# Fitting a helical minibinder to KhpA

The RNA-binding protein KhpA, from the Terrabacteria group, poses a problem of mixed chemistry. Its helices expose phenylalanine, valine, isoleucine and alanine side chains, bordered by arginines and other polar residues. A binder has to cover the oily surface without stranding polar groups away from water.

The target sequence is: MKAFVEFVVRSVATRPEAVQVEEAEEAGVRVFRIRVAPEDVGRVIGRQGQVIQAMRTILRAVAARRGERVQVELAQEQPS

The starting minibinder, 69 residues long, is: NNMTEEERKEEIFEKLAKIGEILTEIVAETEEELEEFLEAMRKLAEAAGLAERIPELDKILREKFKKLQ

Predicted complex (target, then binder):
Amino acid sequence: MKAFVEFVVRSVATRPEAVQVEEAEEAGVRVFRIRVAPEDVGRVIGRQGQVIQAMRTILRAVAARRGERVQVELAQEQPS
Amino acid sequence: NNMTEEERKEEIFEKLAKIGEILTEIVAETEEELEEFLEAMRKLAEAAGLAERIPELDKILREKFKKLQ
């Protein structure tokens, strides 16, 4: 899951070298926290949140196969 | 950075398709699950500047799903 998040975020970022993805487990939920250059925040969210929601849809499907719960957060914005 | 924009997009597409094939095997057991997954992949491809390659991506992933059936 982490490698997928890193790939997507780096693929849309103008500064892929600044991308950091942290994985943590909090209260039984696997949390991915994304950090990007400030100019890339809007790209990671996407128009009407389409990019971040697409990542969430895929990650939830993968996590469901494993019996896990998942959240994705962008460090410089209100999480969904 | 010694890659052109075309070379970067081609590399991204190749990796996206490869990851997409792996994810198809994991998440898509029914046609309904496949269609939901494909829609998410299309949005990611569009965001990466690969909107023109979406039909090709769809074909690759649908063919992967067919082979798993």

All structures and binding effects described here come from computation, and none is a laboratory measurement. Each mutant is compared with the parent sequence, meaning the best design up to that point.

## The two helices and their partners

The first mutant changes lysine 43 to phenylalanine in the binder's second helix, where the lysine only grazes target Gln50 and Ala54. It scores far above the starting design and becomes the parent sequence. Phe43 rests against both of those residues, probably because a rigid ring offers a broader contact surface than a flexible, charged chain.

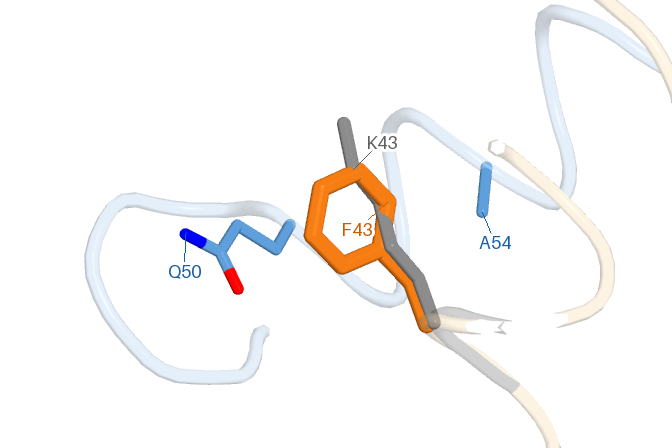
Lysine 43 to phenylalanine beside Gln50 and Ala54, with the old side chain in gray, the new one in orange and target residues in blue. Only one of the repeated predictions is pictured each time, with dashes for its possible hydrogen bonds; the discussion ignores those that don't recur across predictions.

In the first helix, isoleucine 19 to phenylalanine replaces a side chain that lies against target Phe4 and Phe7. This mutation is expected to enhance affinity and is carried forward. The ring keeps both partners and also reaches target Ala3, which suggests that this aromatic patch has room for more than isoleucine supplies.

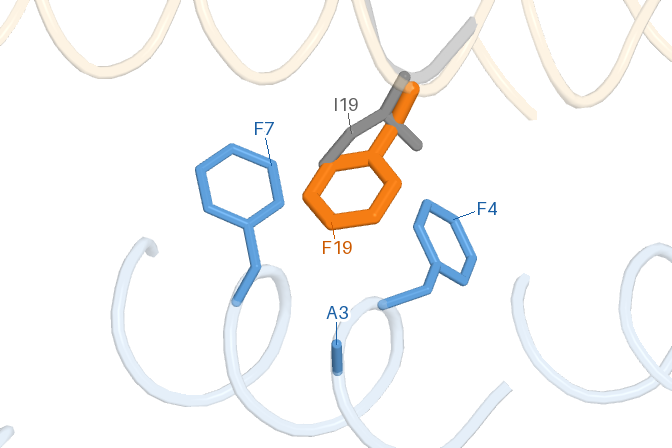
Isoleucine 19 to phenylalanine, with target Ala3, Phe4 and Phe7.

Glutamate 46 to alanine, in the second helix, alters a residue that forms a salt bridge with target Arg47. Predicted affinity stays about level, and the parent sequence keeps its glutamate. Ala46 has no stable partner on the target, while binder Ala47 gains a contact with target Val51 and binder Leu44 loses one. The salt bridge seems to add little, as is common for ion pairs that compete with water.

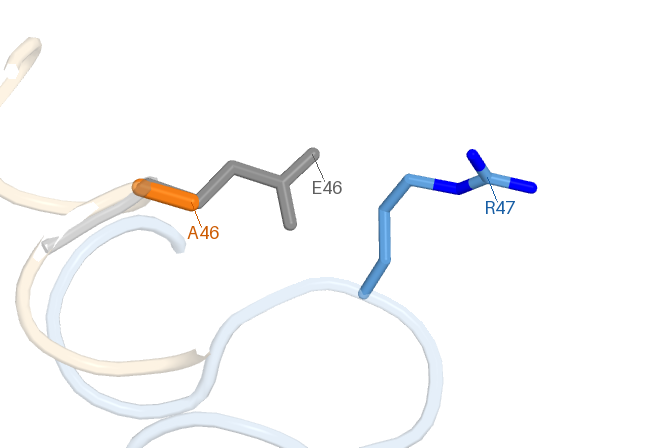
Glutamate 46 to alanine, with target Arg47.

Near the end of the first helix, valine 27 to alanine changes a residue that touches target Ala61 and Val62 and makes a backbone hydrogen bond to target Arg65. The mutant scores below the parent sequence and is dropped. Only the Ala61 contact remains, so a lone methyl group is probably too short to span this surface.

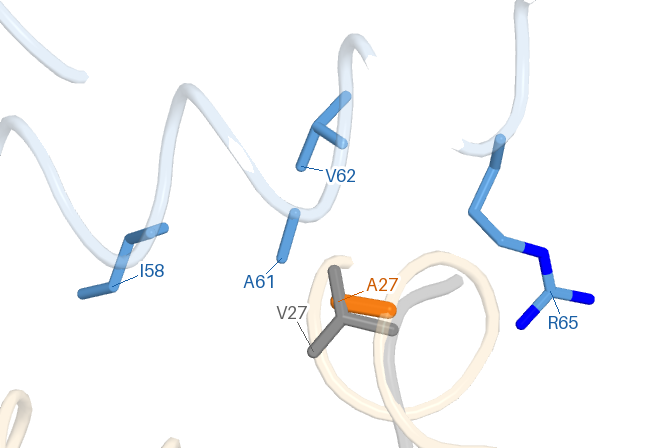
Valine 27 to alanine, with target Ile58, Ala61, Val62 and Arg65.

Phenylalanine 43 to histidine exchanges the binder ring that covers target Gln50 and Ala54. The swap is predicted to be harmless but brings no gain, so Phe43 stays. Histidine gives up Ala54, yet it lies against Gln50 and hydrogen bonds to it. The polar interaction may make up for the lost nonpolar contact.

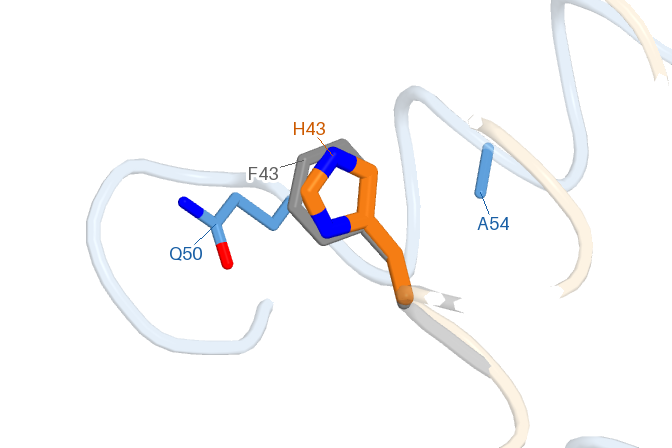
Phenylalanine 43 to histidine, with target Gln50 and Ala54.

## The nonpolar face and its borders

Leucine 44 to aspartate affects a second-helix residue nestled among target Phe4, Val8, Val51 and Ala54. Predicted affinity falls sharply, and the leucine is retained. The mutant cannot be placed reliably on the target. A likely cause is that aspartate would have to shed its water in a nonpolar hollow with nothing to balance its charge.

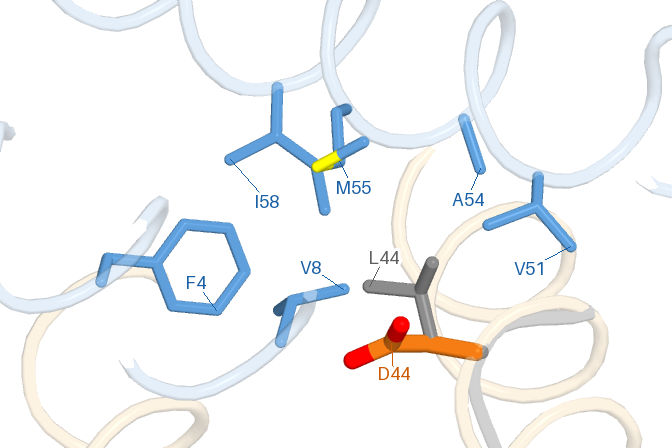
Leucine 44 to aspartate, overlaid on the parent pose, with target Phe4, Val8, Val51, Ala54, Met55 and Ile58.

The next mutant combines arginine 8 to asparagine, lysine 15 to tyrosine, phenylalanine 19 to methionine and alanine 47 to lysine. In the parent, Lys15 touches target Phe7, and Phe19 covers target Ala3, Phe4 and Phe7. Binder Arg8 skims target Arg10, Ser11 and Ala13, as binder Ala47 does target Val12 and Val51. The set is predicted to be very harmful and is discarded. No dependable complex emerges. Losing the ring at 19 or bringing a lysine near two valines could be responsible, but the effects cannot be separated.

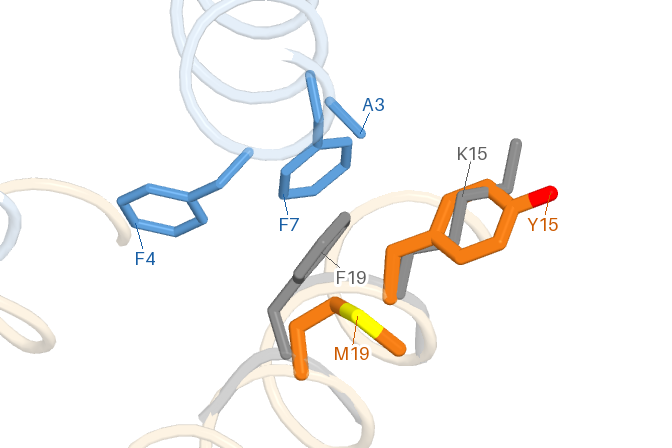
Phenylalanine 19 to methionine and lysine 15 to tyrosine, overlaid on the parent pose, with target Ala3, Phe4 and Phe7.

Another combination makes leucine 23 to tyrosine, valine 27 to asparagine, glutamate 33 to phenylalanine and alanine 48 to glutamate. Binder Leu23 contacts target Phe4 and Ile58, and Val27 meets target Ala61, Val62 and Arg65. On the second helix, Glu33 pairs with that arginine and Ala48 brushes target Ser11 and Val12. This mutant scores far below the parent sequence and is set aside. Its binding position is uncertain. It puts polar groups into nonpolar contacts and removes a salt bridge, and either could contribute.

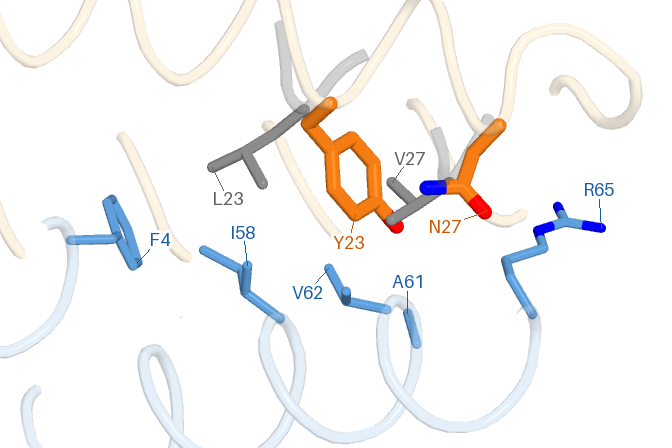
Leucine 23 to tyrosine and valine 27 to asparagine, overlaid on the parent pose, with target Phe4, Ile58, Ala61, Val62 and Arg65.

## Along the first helix and into the loop

Leucine 16 to isoleucine rearranges a binder side chain that leans on target Phe7. The mutation is expected to reduce affinity, so Leu16 remains. Isoleucine still touches Phe7, and the contacts do not explain the loss.

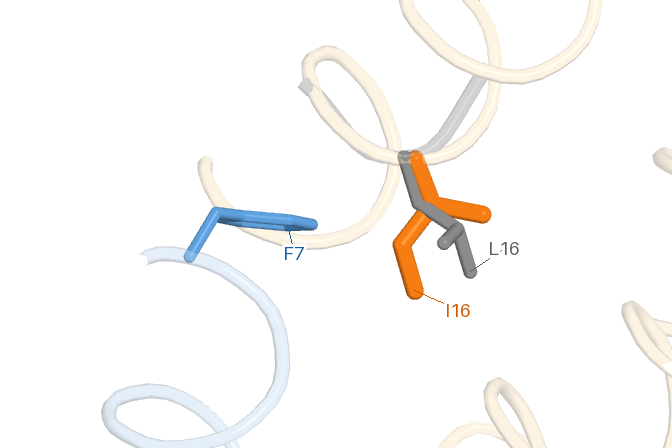
Leucine 16 to isoleucine, with target Phe7.

Valine 27 to glutamine returns to the binder position facing target Ala61, Val62 and Arg65. Predicted affinity falls steeply, and the mutation is not kept. Gln27 holds Ala61 but loses Val62 and the backbone hydrogen bond to Arg65. Elsewhere, binder Arg8 gains a hydrogen bond to the backbone of target Arg10, and binder Ala47 meets target Val12, without making up the difference. Taken with the alanine result, this suggests that position 27 needs nonpolar bulk.

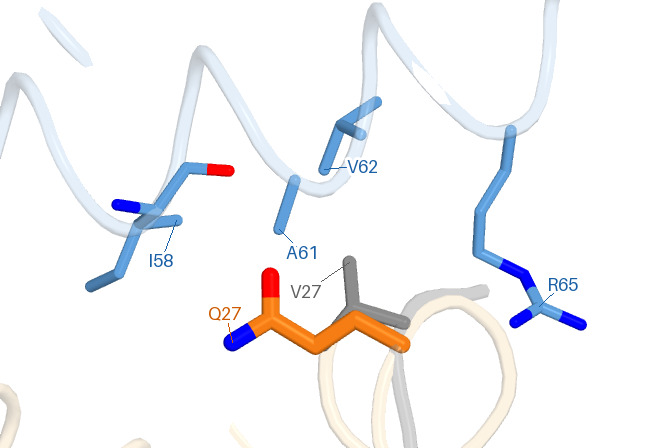
Valine 27 to glutamine, with target Ile58, Ala61, Val62 and Arg65.

Isoleucine 12 to tryptophan, phenylalanine 19 to tyrosine, valine 27 to phenylalanine and glutamate 29 to aspartate arrive together. In the parent, Ile12 touches target Phe7 and Ser11, Phe19 covers the aromatic patch, and Val27 sits by target Ala61 and Val62. The loop residue Glu29 forms a salt bridge with target Arg65. The combination is expected to reduce affinity greatly and is rejected. It yields no trustworthy bound structure. Crowding by the rings at 12 and 27 is plausible, though no single mutation can be blamed.

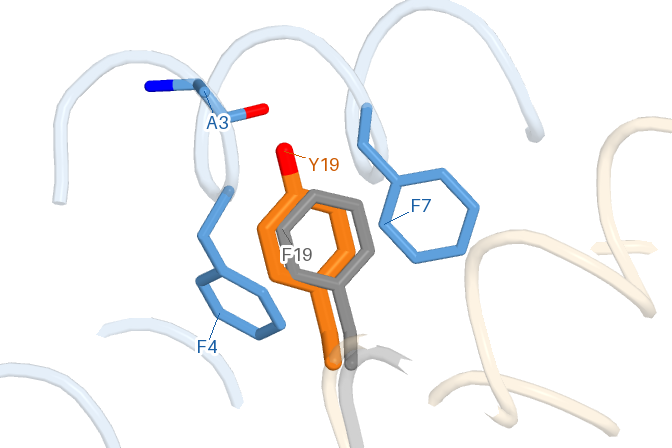
Phenylalanine 19 to tyrosine within the combined mutant, with target Ala3, Phe4 and Phe7.

Glutamate 29 to methionine changes only the loop residue, which lies along target Arg65 as well as pairing with its charge. The mutant scores far below the parent sequence and goes no further. Met29 makes no lasting target contact, and binder Glu33 also loses its salt bridge to Arg65. A nonpolar side chain here may unsettle the whole arrangement around the arginine.

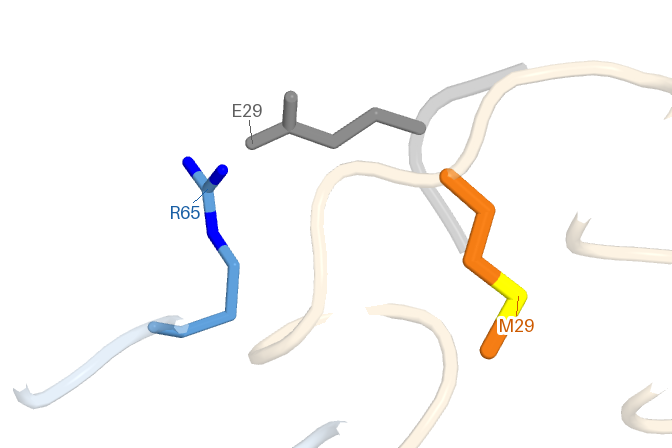
Glutamate 29 to methionine, with target Arg65.

Glutamate 29 to glutamine turns the same partner of target Arg65 into an amide. Predicted affinity is essentially unchanged, and Glu29 stays. Gln29 has only a glancing contact with the arginine, so this salt bridge appears dispensable. Because glutamine and methionine are both neutral, their difference more likely reflects polarity or the fate of the neighbouring Glu33 bridge.

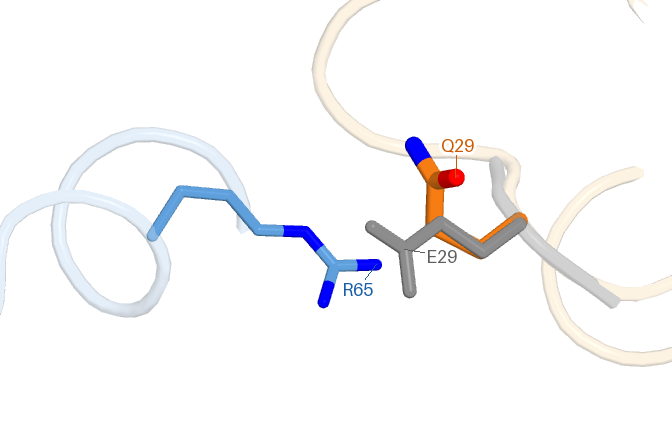
Glutamate 29 to glutamine, with target Arg65.

## Across both helices

One mutant joins lysine 15 to glutamate, valine 27 to isoleucine, alanine 40 to glutamine and alanine 47 to glycine. On the first helix, Lys15 touches target Phe7, and Val27 meets target Ala61, Val62 and Arg65. On the second, Ala40 contacts target Ala54 and Ile58, and Ala47 grazes target Val12 and Val51. Predicted affinity rises, and all four mutations enter the parent sequence.

The new residues keep those contacts, while Gln40 adds target Thr57 and binder Ala48 settles against target Ser11. The longer reach at 40 or the extra carbon at 27 may improve the fit, and Glu15 may suit an arginine-bearing surface, but the gain belongs to the group.

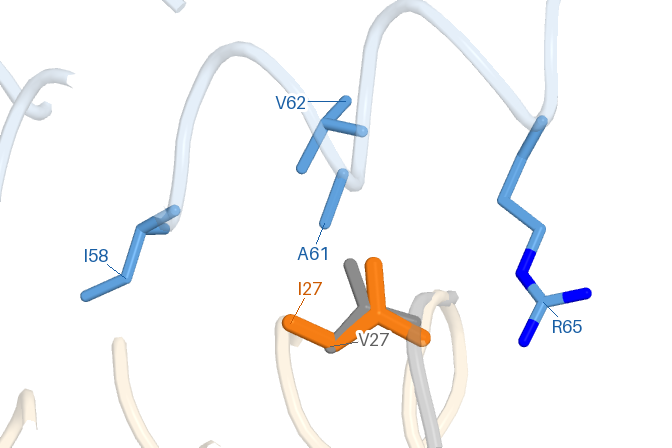
Valine 27 to isoleucine, with target Ile58, Ala61, Val62 and Arg65.

The following mutant carries phenylalanine 19 to glycine, isoleucine 27 to valine, leucine 38 to alanine and phenylalanine 43 to lysine. Binder Phe19 covers the aromatic patch, Ile27 meets target Ala61, Val62 and Arg65, and Phe43 rests on target Gln50 and Ala54. Binder Leu38 has no regular target partner. The set is predicted to be very harmful and is not adopted. The binder shifts to a different pose, with Gly19 just reaching target Ala54 and Ile58, Val27 beside target Ser11, and neither Ala38 nor Lys43 engaged. Removing two rings at once may leave too little to fix its orientation, although the other changes could matter too.

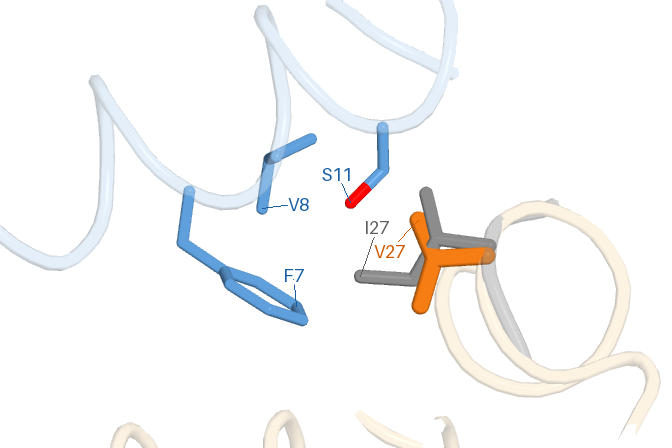
Isoleucine 27 to valine, with the parent binder overlaid on the new pose beside target Phe7, Val8 and Ser11.

Phenylalanine 19 to tyrosine now appears alone, adding a hydroxyl to the ring that touches target Ala3, Phe4 and Phe7. It scores about level with the parent sequence, which keeps Phe19. Tyrosine loses Ala3 but holds both phenylalanines, suggesting that the aromatic contacts matter most. It is therefore unlikely to explain, by itself, the loss in the earlier combination that included it.

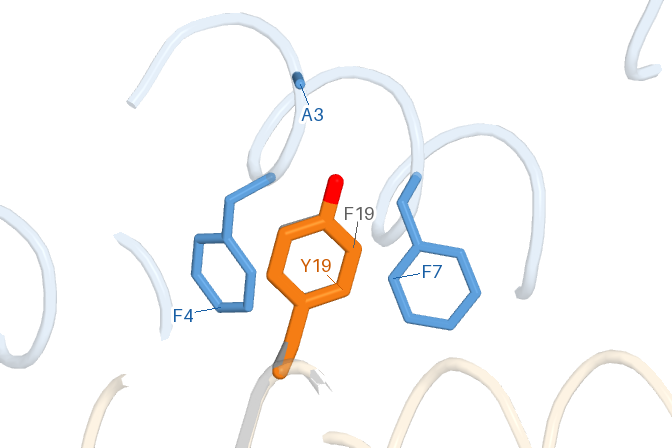
Phenylalanine 19 to tyrosine alone, with target Ala3, Phe4 and Phe7.

Arginine 8 to asparagine is next combined with leucine 16 to alanine, isoleucine 26 to leucine and phenylalanine 37 to isoleucine. Binder Arg8 hydrogen bonds to the backbone of target Arg10, while Leu16 and Phe37 touch target Phe7 and Ile58, respectively. Binder Ile26 lies against target Val62 and Arg65, with a backbone hydrogen bond to the latter. Predicted affinity falls a long way, and the parent sequence stands. No bound arrangement is predicted with confidence, perhaps because several contacting side chains shrink or change shape together.

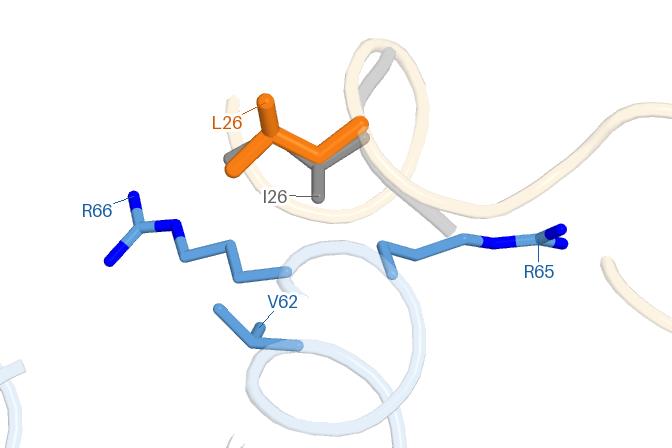
Isoleucine 26 to leucine, overlaid on the parent pose, with target Val62, Arg65 and Arg66.

## The interface as a whole

The best design overall is: NNMTEEERKEEIFEELAKFGEILTEIIAETEEELEEFLEQMRFLAEGAGLAERIPELDKILREKFKKLQ

It differs from the start by Glu15, Phe19, Ile27, Gln40, Phe43 and Gly47. It scores far above the starting design, and its interface is modelled with confidence.

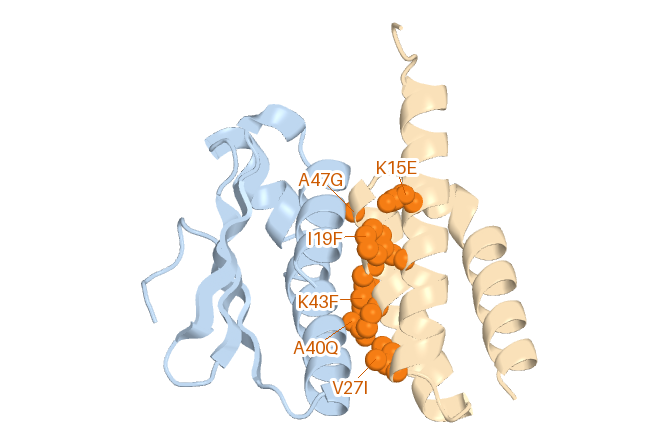
The final complex, with the target in pale blue, the binder in pale orange and the side chains that differ from the start as orange spheres.

The predictions favor a continuous nonpolar face across both binder helices. Leu44 sits among target Phe4, Val8, Val51 and Ala54, Leu23 and Phe37 cover target Ile58, and Ile12 and Leu16 meet target Phe7, with leucine preferred over isoleucine at 16. Rings are favored at two binder positions: phenylalanine or tyrosine at 19, against the target's phenylalanines, and phenylalanine or histidine at 43, beside target Gln50. Position 27 suits valine or isoleucine.

Around target Arg65, the favored designs keep backbone hydrogen bonds from binder residues 26 and 27, a salt bridge from Glu33, and glutamate or glutamine at 29. The salt bridge from binder Glu46 appears optional. The predictions argue against aspartate at 44, alanine or glutamine at 27, methionine at 29, and combinations that sharply change the size or polarity of several nonpolar contacts at once.